# Fitting a nanobody to a helix and its charged surroundings

How does a binder cover an oily patch of protein while satisfying the charges around it? This site on a DUF3658 domain-containing protein from Nitrobacter places nonpolar helical surface beside acidic and basic side chains, which are costly to strip of water unless they find new partners.

The target sequence is: MITEANLQLEPHDDLNRIILSFVRSDWRKVAFVVGSVLHWYEDRQIKMDDQEIMKKILALIDTKKIESQGDILDWKRSEVRVVQSDS

The starting nanobody (VHH) is: QVQLQESGGGLVQTGGSLRLSCKASGRDFDDYSMAWSRQAPGKQREFVASIMAFLGFTYYSGSVKGRFTVSRDNAKETVYLQMNDLKPEDSAVYYCAAREGFGAMRDLEYWDYWGRGTQVTVSS

Computed backbone of the complex, before any changes:
Amino acid sequence: MITEANLQLEPHDDLNRIILSFVRSDWRKVAFVVGSVLHWYEDRQIKMDDQEIMKKILALIDTKKIESQGDILDWKRSEVRVVQSDS
Amino acid sequence: QVQLQESGGGLVQTGGSLRLSCKASGRDFDDYSMAWSRQAPGKQREFVASIMAFLGFTYYSGSVKGRFTVSRDNAKETVYLQMNDLKPEDSAVYYCAAREGFGAMRDLEYWDYWGRGTQVTVSS
């Protein structure tokens, strides 16, 4: 029998996966991604803050899992998307 | 920097309603998440409600959920707390708080700016 408790994962171990679930092939505002991820954790009453989320977004950009445009630290004026393989 | 001014407190009967307002002065109100906390005499300050910048998600303590509603009007640079079905245990000084960005929406330690508070007294 599988329950929600049996599927519970450590918050930081899953953070990359949760971030990637809100990033698509089209550009999305950094503010949208950070706020949506924070809400996902807050809705489940798991401690998380925006600085931890942003640290992981920067790491995903650095390892080429996602790409950015604009000033990444200005969240409402910068965007991220999934790296395009033939772009 | 942001300055916060609460208003709307007062005396109300059990079962009554009250709406608090918090006017923010400063830059870029839209960029700030906003919160309400309260402190009764002899008790620790406790989280009441918050509303996220940009996306507008709201969060409530268990003691007020279903009775209180937090909202914001970005054009008026004001956050509101609608308090319905008030009880004597809701009596406290209510404080408005702000933080640029999101922070941790339920933790009092992440808020950077605080108002001076407004007294709410709920009589039996």

All structures and binding effects here are predicted by evaluating modelled interfaces, and none is measured. Numbering is sequential along each chain and follows no antibody scheme. Every change is in the binder, and each variant is compared with the parent sequence, the best design up to that point.

## Around target H39, K76 and D50

With F57->V, the binder is predicted to grip the target far worse. In CDR2, F57 rests against target H39, whereas the valine variant finds no reliable binding position. A short, branched side chain probably cannot replace the ring's broad contact.

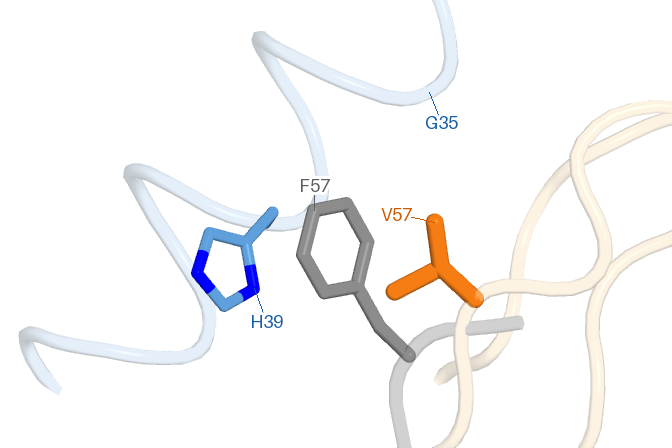
F57->V, with the old side chain gray, the new one orange, and target G35 and H39 blue. The close-ups each come from a single predicted structure, whose polar contacts are dashed; the text goes by what most predictions agree on, which may be fewer bonds.

In the presence of D31->N and G103->P, predicted binding is greatly enhanced, and this variant becomes the parent sequence. In CDR1, a salt bridge to target K76 becomes a hydrogen bond. In CDR3, proline gives up glycine's backbone hydrogen bond to target D50 and only grazes its surroundings. However, binder F102 gains a backbone-to-backbone bond with D50, while binder M52 and A104 reach target H39 and K47, respectively. Proline may stiffen the loop in a useful shape, but neither change can be credited alone.

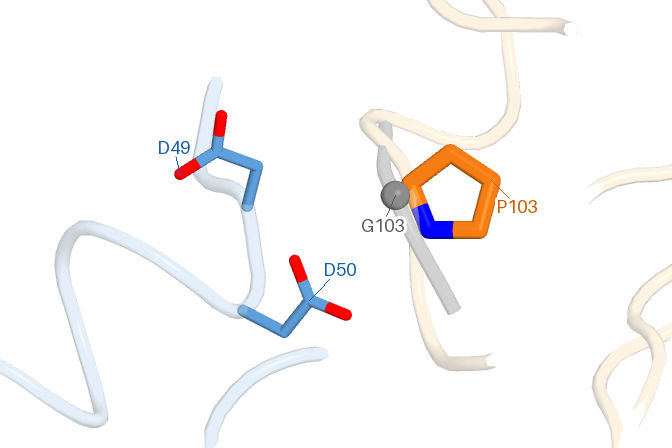
G103->P beside target D49 and D50.

The variant with F57->Q and Y110->E shows far poorer predicted binding and no dependable placement. The parent's rings lie against target H39 and D49, respectively. Glutamine removes aromatic surface, and glutamate would bring a negative charge toward D49, so either could be responsible.

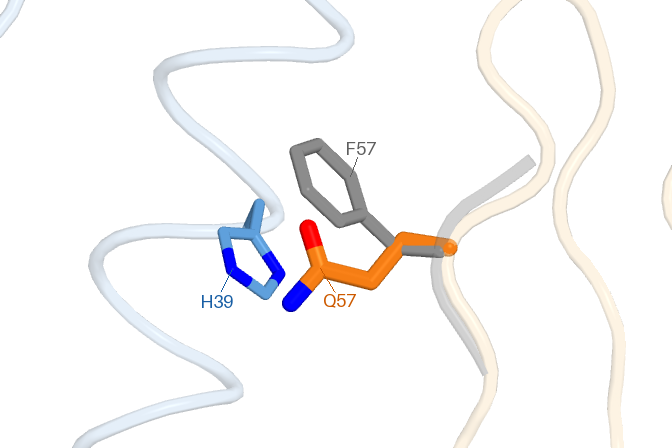
F57->Q near target H39, with the variant overlaid on the parent's pose.

With F57->K and F102->L, the modelled grip is far worse, and no clear pose emerges. Binder F102 normally sits among target V34, G35, L38, D50 and W75. Losing the binder's ring against target H39 could explain the result, as with valine, leaving the effect of leucine unresolved by this pair.

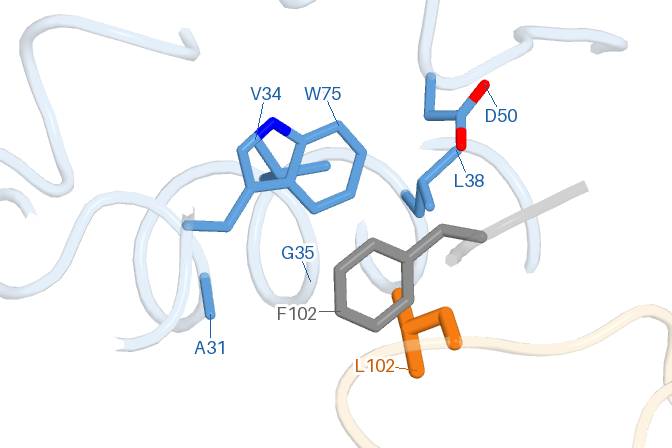
F102->L among target V34, G35, L38, D50 and W75.

With F57->L and F102->Y present, computed binding is greatly diminished, and the placement is uncertain. Leucine offers target H39 nonpolar surface but no flat ring, while tyrosine adds a hydroxyl to the largely oily patch around target V34 and W75. Their costs cannot be separated.

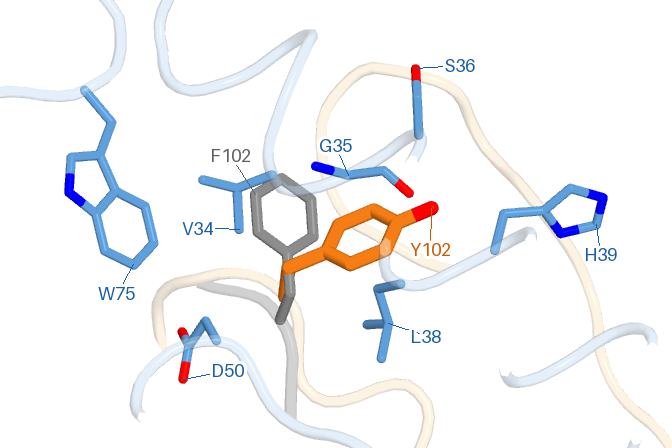
F102->Y overlaid on the parent's pose, near target V34, L38, D50 and W75.

## Along the target helix from F32 to E42

The L55->F variant shows poorer predicted binding. Leucine touches target G35, and phenylalanine also reaches target F32, but binder F54 loses contact with target A31. The larger ring may gain its contact at its neighbor's expense.

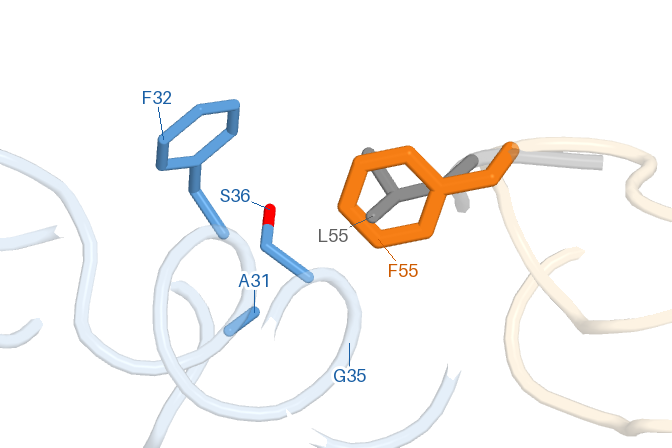
L55->F beside target A31, F32, G35 and S36.

With R106->H, the binder is expected to hold far less well. Arginine forms a salt bridge with target E42 and hydrogen-bonds to its backbone. Histidine hydrogen-bonds to E42 without the salt bridge, and binder A104, M105 and Y110 lose contacts with target K47, L38 and D49, respectively. Arginine's reach and charge may anchor this whole stretch of CDR3.

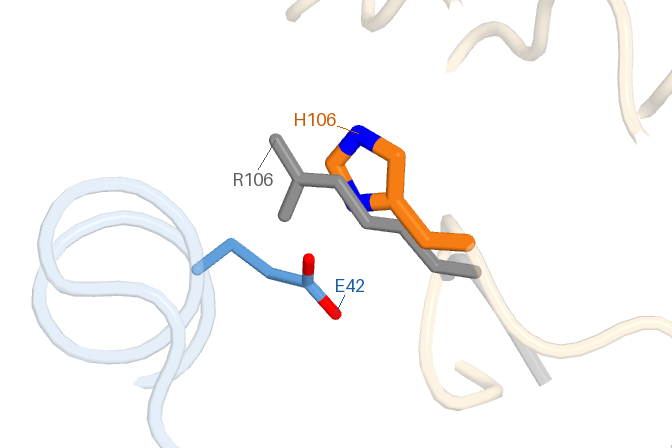
R106->H next to target E42.

In the presence of M105->D, modelled binding falls sharply, with no trustworthy pose. Methionine lies along target L38 and E42, and its backbone hydrogen-bonds to E42. Aspartate probably fits badly because it removes nonpolar surface and sets one acid beside another.

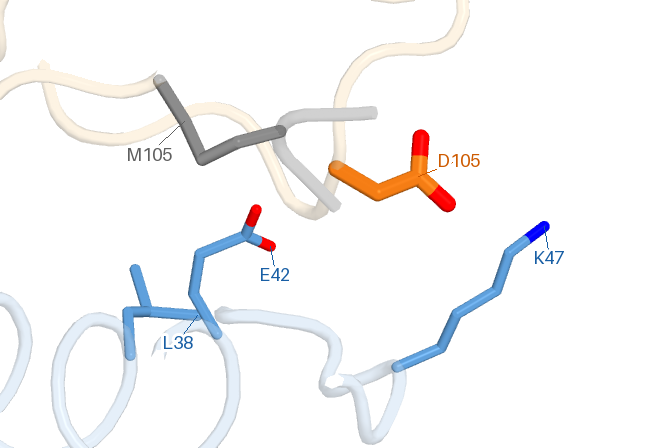
M105->D near target L38, E42 and K47.

The L55->T variant shows weaker computed binding. Threonine keeps the contact with target G35 and adds target F32, but the binder shifts. Its M52 leaves target L38, and target D50 loses both a salt bridge from binder R99 and the backbone-to-backbone bond with binder F102. As with phenylalanine, a local gain accompanies losses elsewhere, suggesting that leucine's shape helps seat the binder.

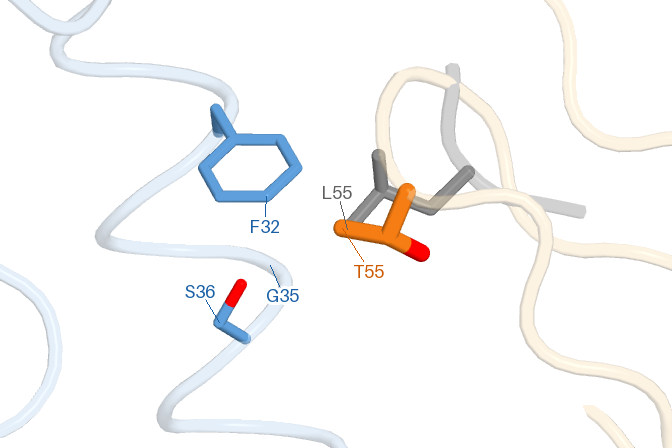
L55->T beside target F32, G35 and S36.

## The patch around target V34 and W75

With F54->I and F102->E, the predicted grip is far worse, and the binder has no settled position. F54 normally contacts target A31 and K76, which isoleucine may span less well. Glutamate would put a charge among nonpolar residues and beside target D50, a plausible penalty that this pair does not isolate.

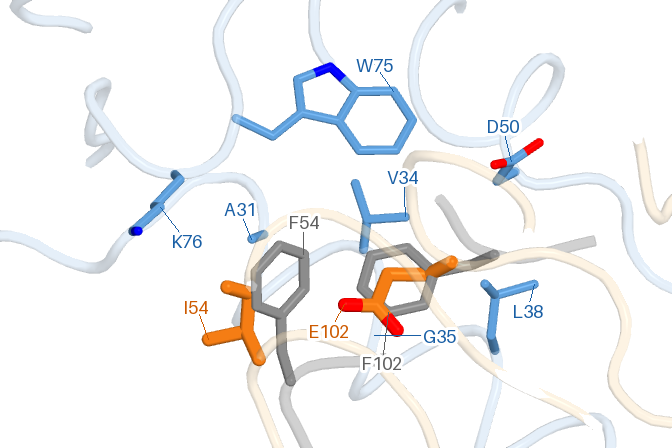
F54->I and F102->E with target A31, V34, L38, D50, W75 and K76.

Given L55->S and F102->T, predicted binding is much diminished, and no convincing complex forms. Both changes put small polar groups where larger nonpolar ones cover target G35 and its surroundings, probably leaving the helix poorly covered.

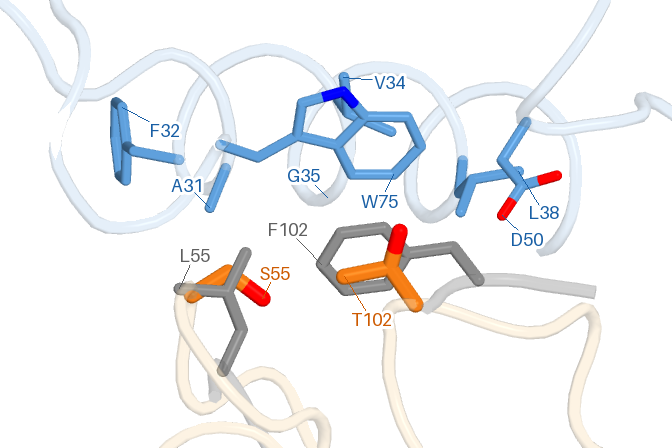
L55->S and F102->T near target F32, V34, G35, L38 and W75.

The F102->L variant shows better predicted binding and becomes the parent sequence. Leucine gives up target G35 but keeps V34, L38, D50 and W75, along with the backbone hydrogen bonds to D50. Binder D30 gains a salt bridge to target K76, and binder F54 and L55 reach target W75 and F32, respectively. A smaller nonpolar side chain may let the other loops settle closer. This also points to lysine as the likely problem in the earlier pairing with F57->K.

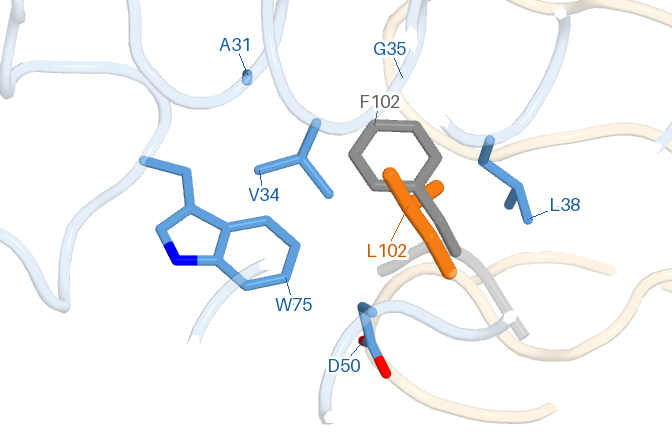
F102->L with target A31, V34, G35, L38, D50 and W75.

## Around target L38 and E42

With Y59->R and R106->K, the binder is predicted to grip far worse and lacks a reliable pose. Tyrosine hydrogen-bonds to target H39 and lies against both H39 and E42, an arrangement that arginine may not reproduce. Lysine keeps the charge at binder position 106 but lacks arginine's broad hydrogen-bonding group. Positive charge near target E42 seems insufficient by itself.

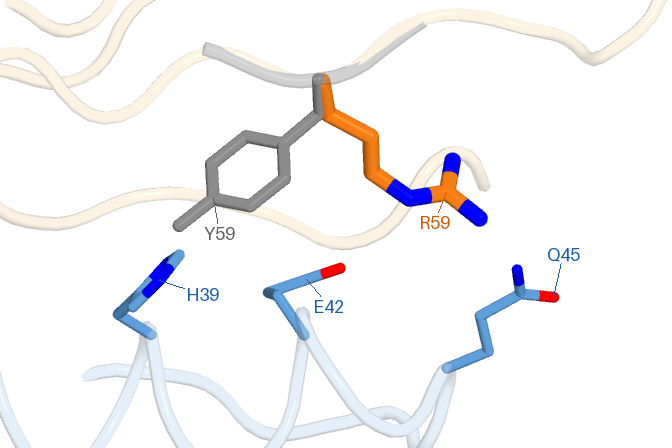
Y59->R superimposed on the parent's pose, with target H39, E42 and Q45.

In the presence of L102->F and M105->L, computed binding is greatly reduced. The restored ring adds target A31 and G35, L105 keeps methionine's partners, and binder E109 gains a salt bridge to target K47. However, binder D30 loses target K76, and binder A104 loses K47. Undoing the favorable leucine at 102 probably explains part of the drop, while the share due to position 105 is unknown.

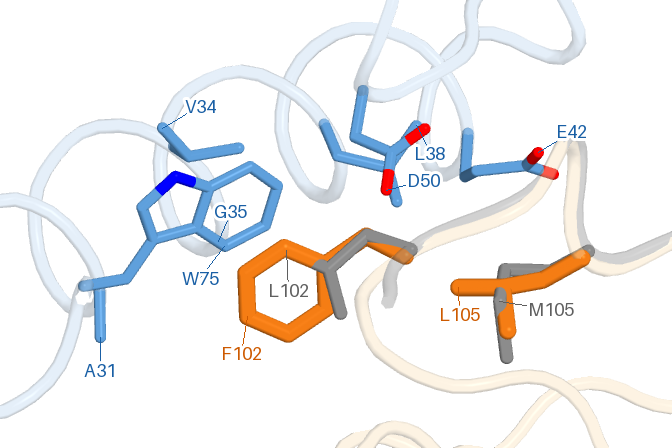
L102->F and M105->L among target V34, L38, E42, D50 and W75.

The P103->L variant shows far poorer modelled binding. Proline only brushes target L38, E42, M48 and D49. Leucine makes firmer contact with L38, but binder M52 loses target L38 and H39, and binder D30 loses its salt bridge. Proline's value may lie in shaping the loop without crowding its neighbors.

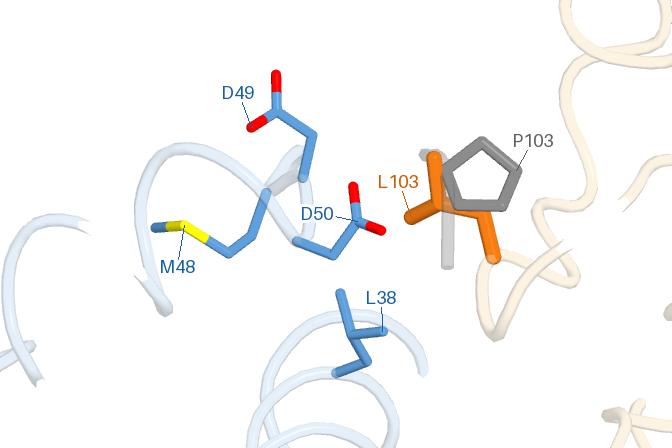
P103->L near target L38, M48, D49 and D50.

## From target D50 back to the helix

With G101->D, the expected grip is far worse. Glycine lightly touches target D50 and W75. Aspartate rests against W75 but brings its negative charge close to D50, so repulsion is the likely cost.

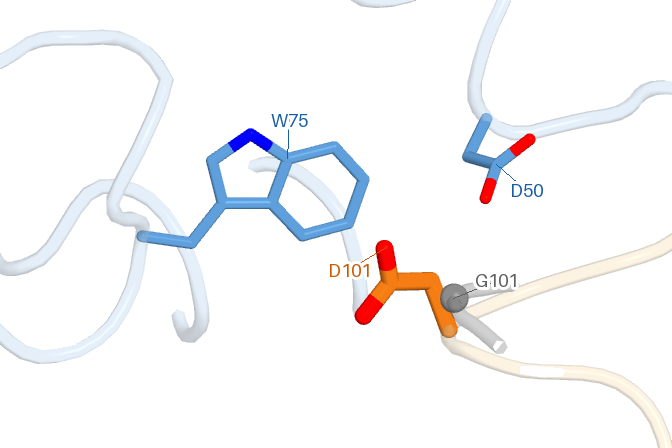
G101->D beside target D50 and W75.

With R99->I and Y110->F present, predicted binding is strongly diminished. Isoleucine loses arginine's salt bridge to target D50 and finds no lasting partner. Phenylalanine keeps tyrosine's contact with target K47 but loses D49. Both remove polar groups facing a charged loop, and either may contribute.

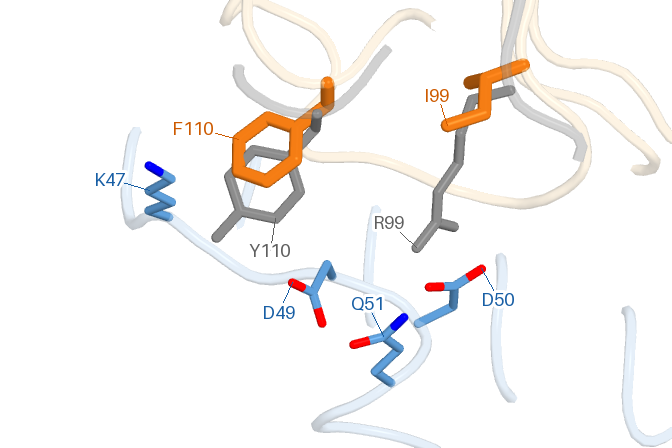
R99->I and Y110->F with target K47, D49, D50 and Q51.

The M52->Y variant shows far poorer computed binding, with no well-defined placement. Flexible methionine fits against target G35, L38 and H39, where a bulky, rigid ring probably lacks room.

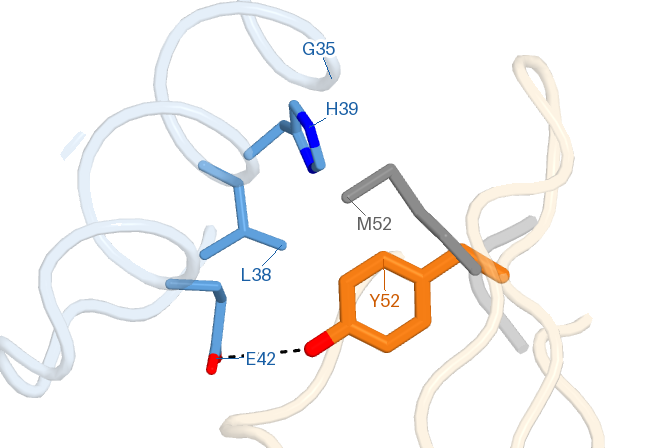
M52->Y near target G35, L38, H39 and E42.

## The whole interface

The best design carries D31->N, G103->P and F102->L, and is predicted to bind far better than the starting nanobody.

Its sequence is: QVQLQESGGGLVQTGGSLRLSCKASGRDFDNYSMAWSRQAPGKQREFVASIMAFLGFTYYSGSVKGRFTVSRDNAKETVYLQMNDLKPEDSAVYYCAAREGLPAMRDLEYWDYWGRGTQVTVSS

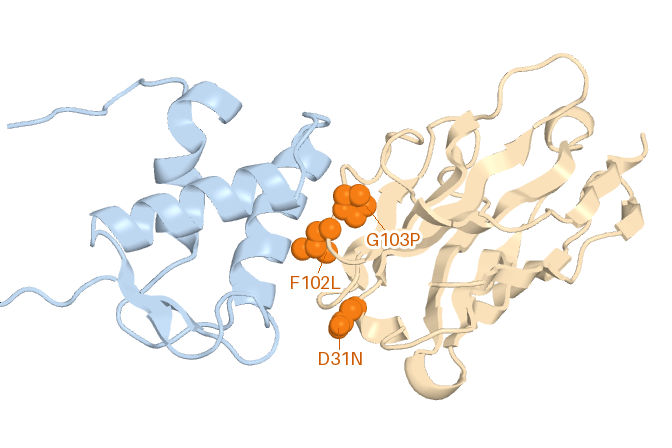
The final complex, with the target pale blue, the binder pale orange, and side chains that differ from the start as orange spheres.

The predictions favor a closely fitted nonpolar cover for the target helix. In CDR2, this means flexible M52, aromatic F54 and leucine at 55, with the rings of F57 and Y59 against target H39. In CDR3, leucine is preferred to phenylalanine at 102, facing target V34, L38 and W75, while M105 covers target L38 and E42. Binder G101 and P103 appear to suit the loop's backbone bonding to target D50.

Around this core, the favored design pairs opposite charges: binder R99 with target D50, binder R106 with target E42, binder D30 with target K76, and binder D107 with target K47. Support is less direct for binder positions 31, 54, 59, 99 and 110, which change only in pairs, and for 30 and 107, which never change.

The predictions argue against placing acids near target D50 or E42, removing the binder's ring at 57 or arginine at 106, and adding bulk at binder positions 52, 55 or 103. They favor side chains that preserve the contacts of neighboring loops, since a new local contact can accompany a poorer fit overall.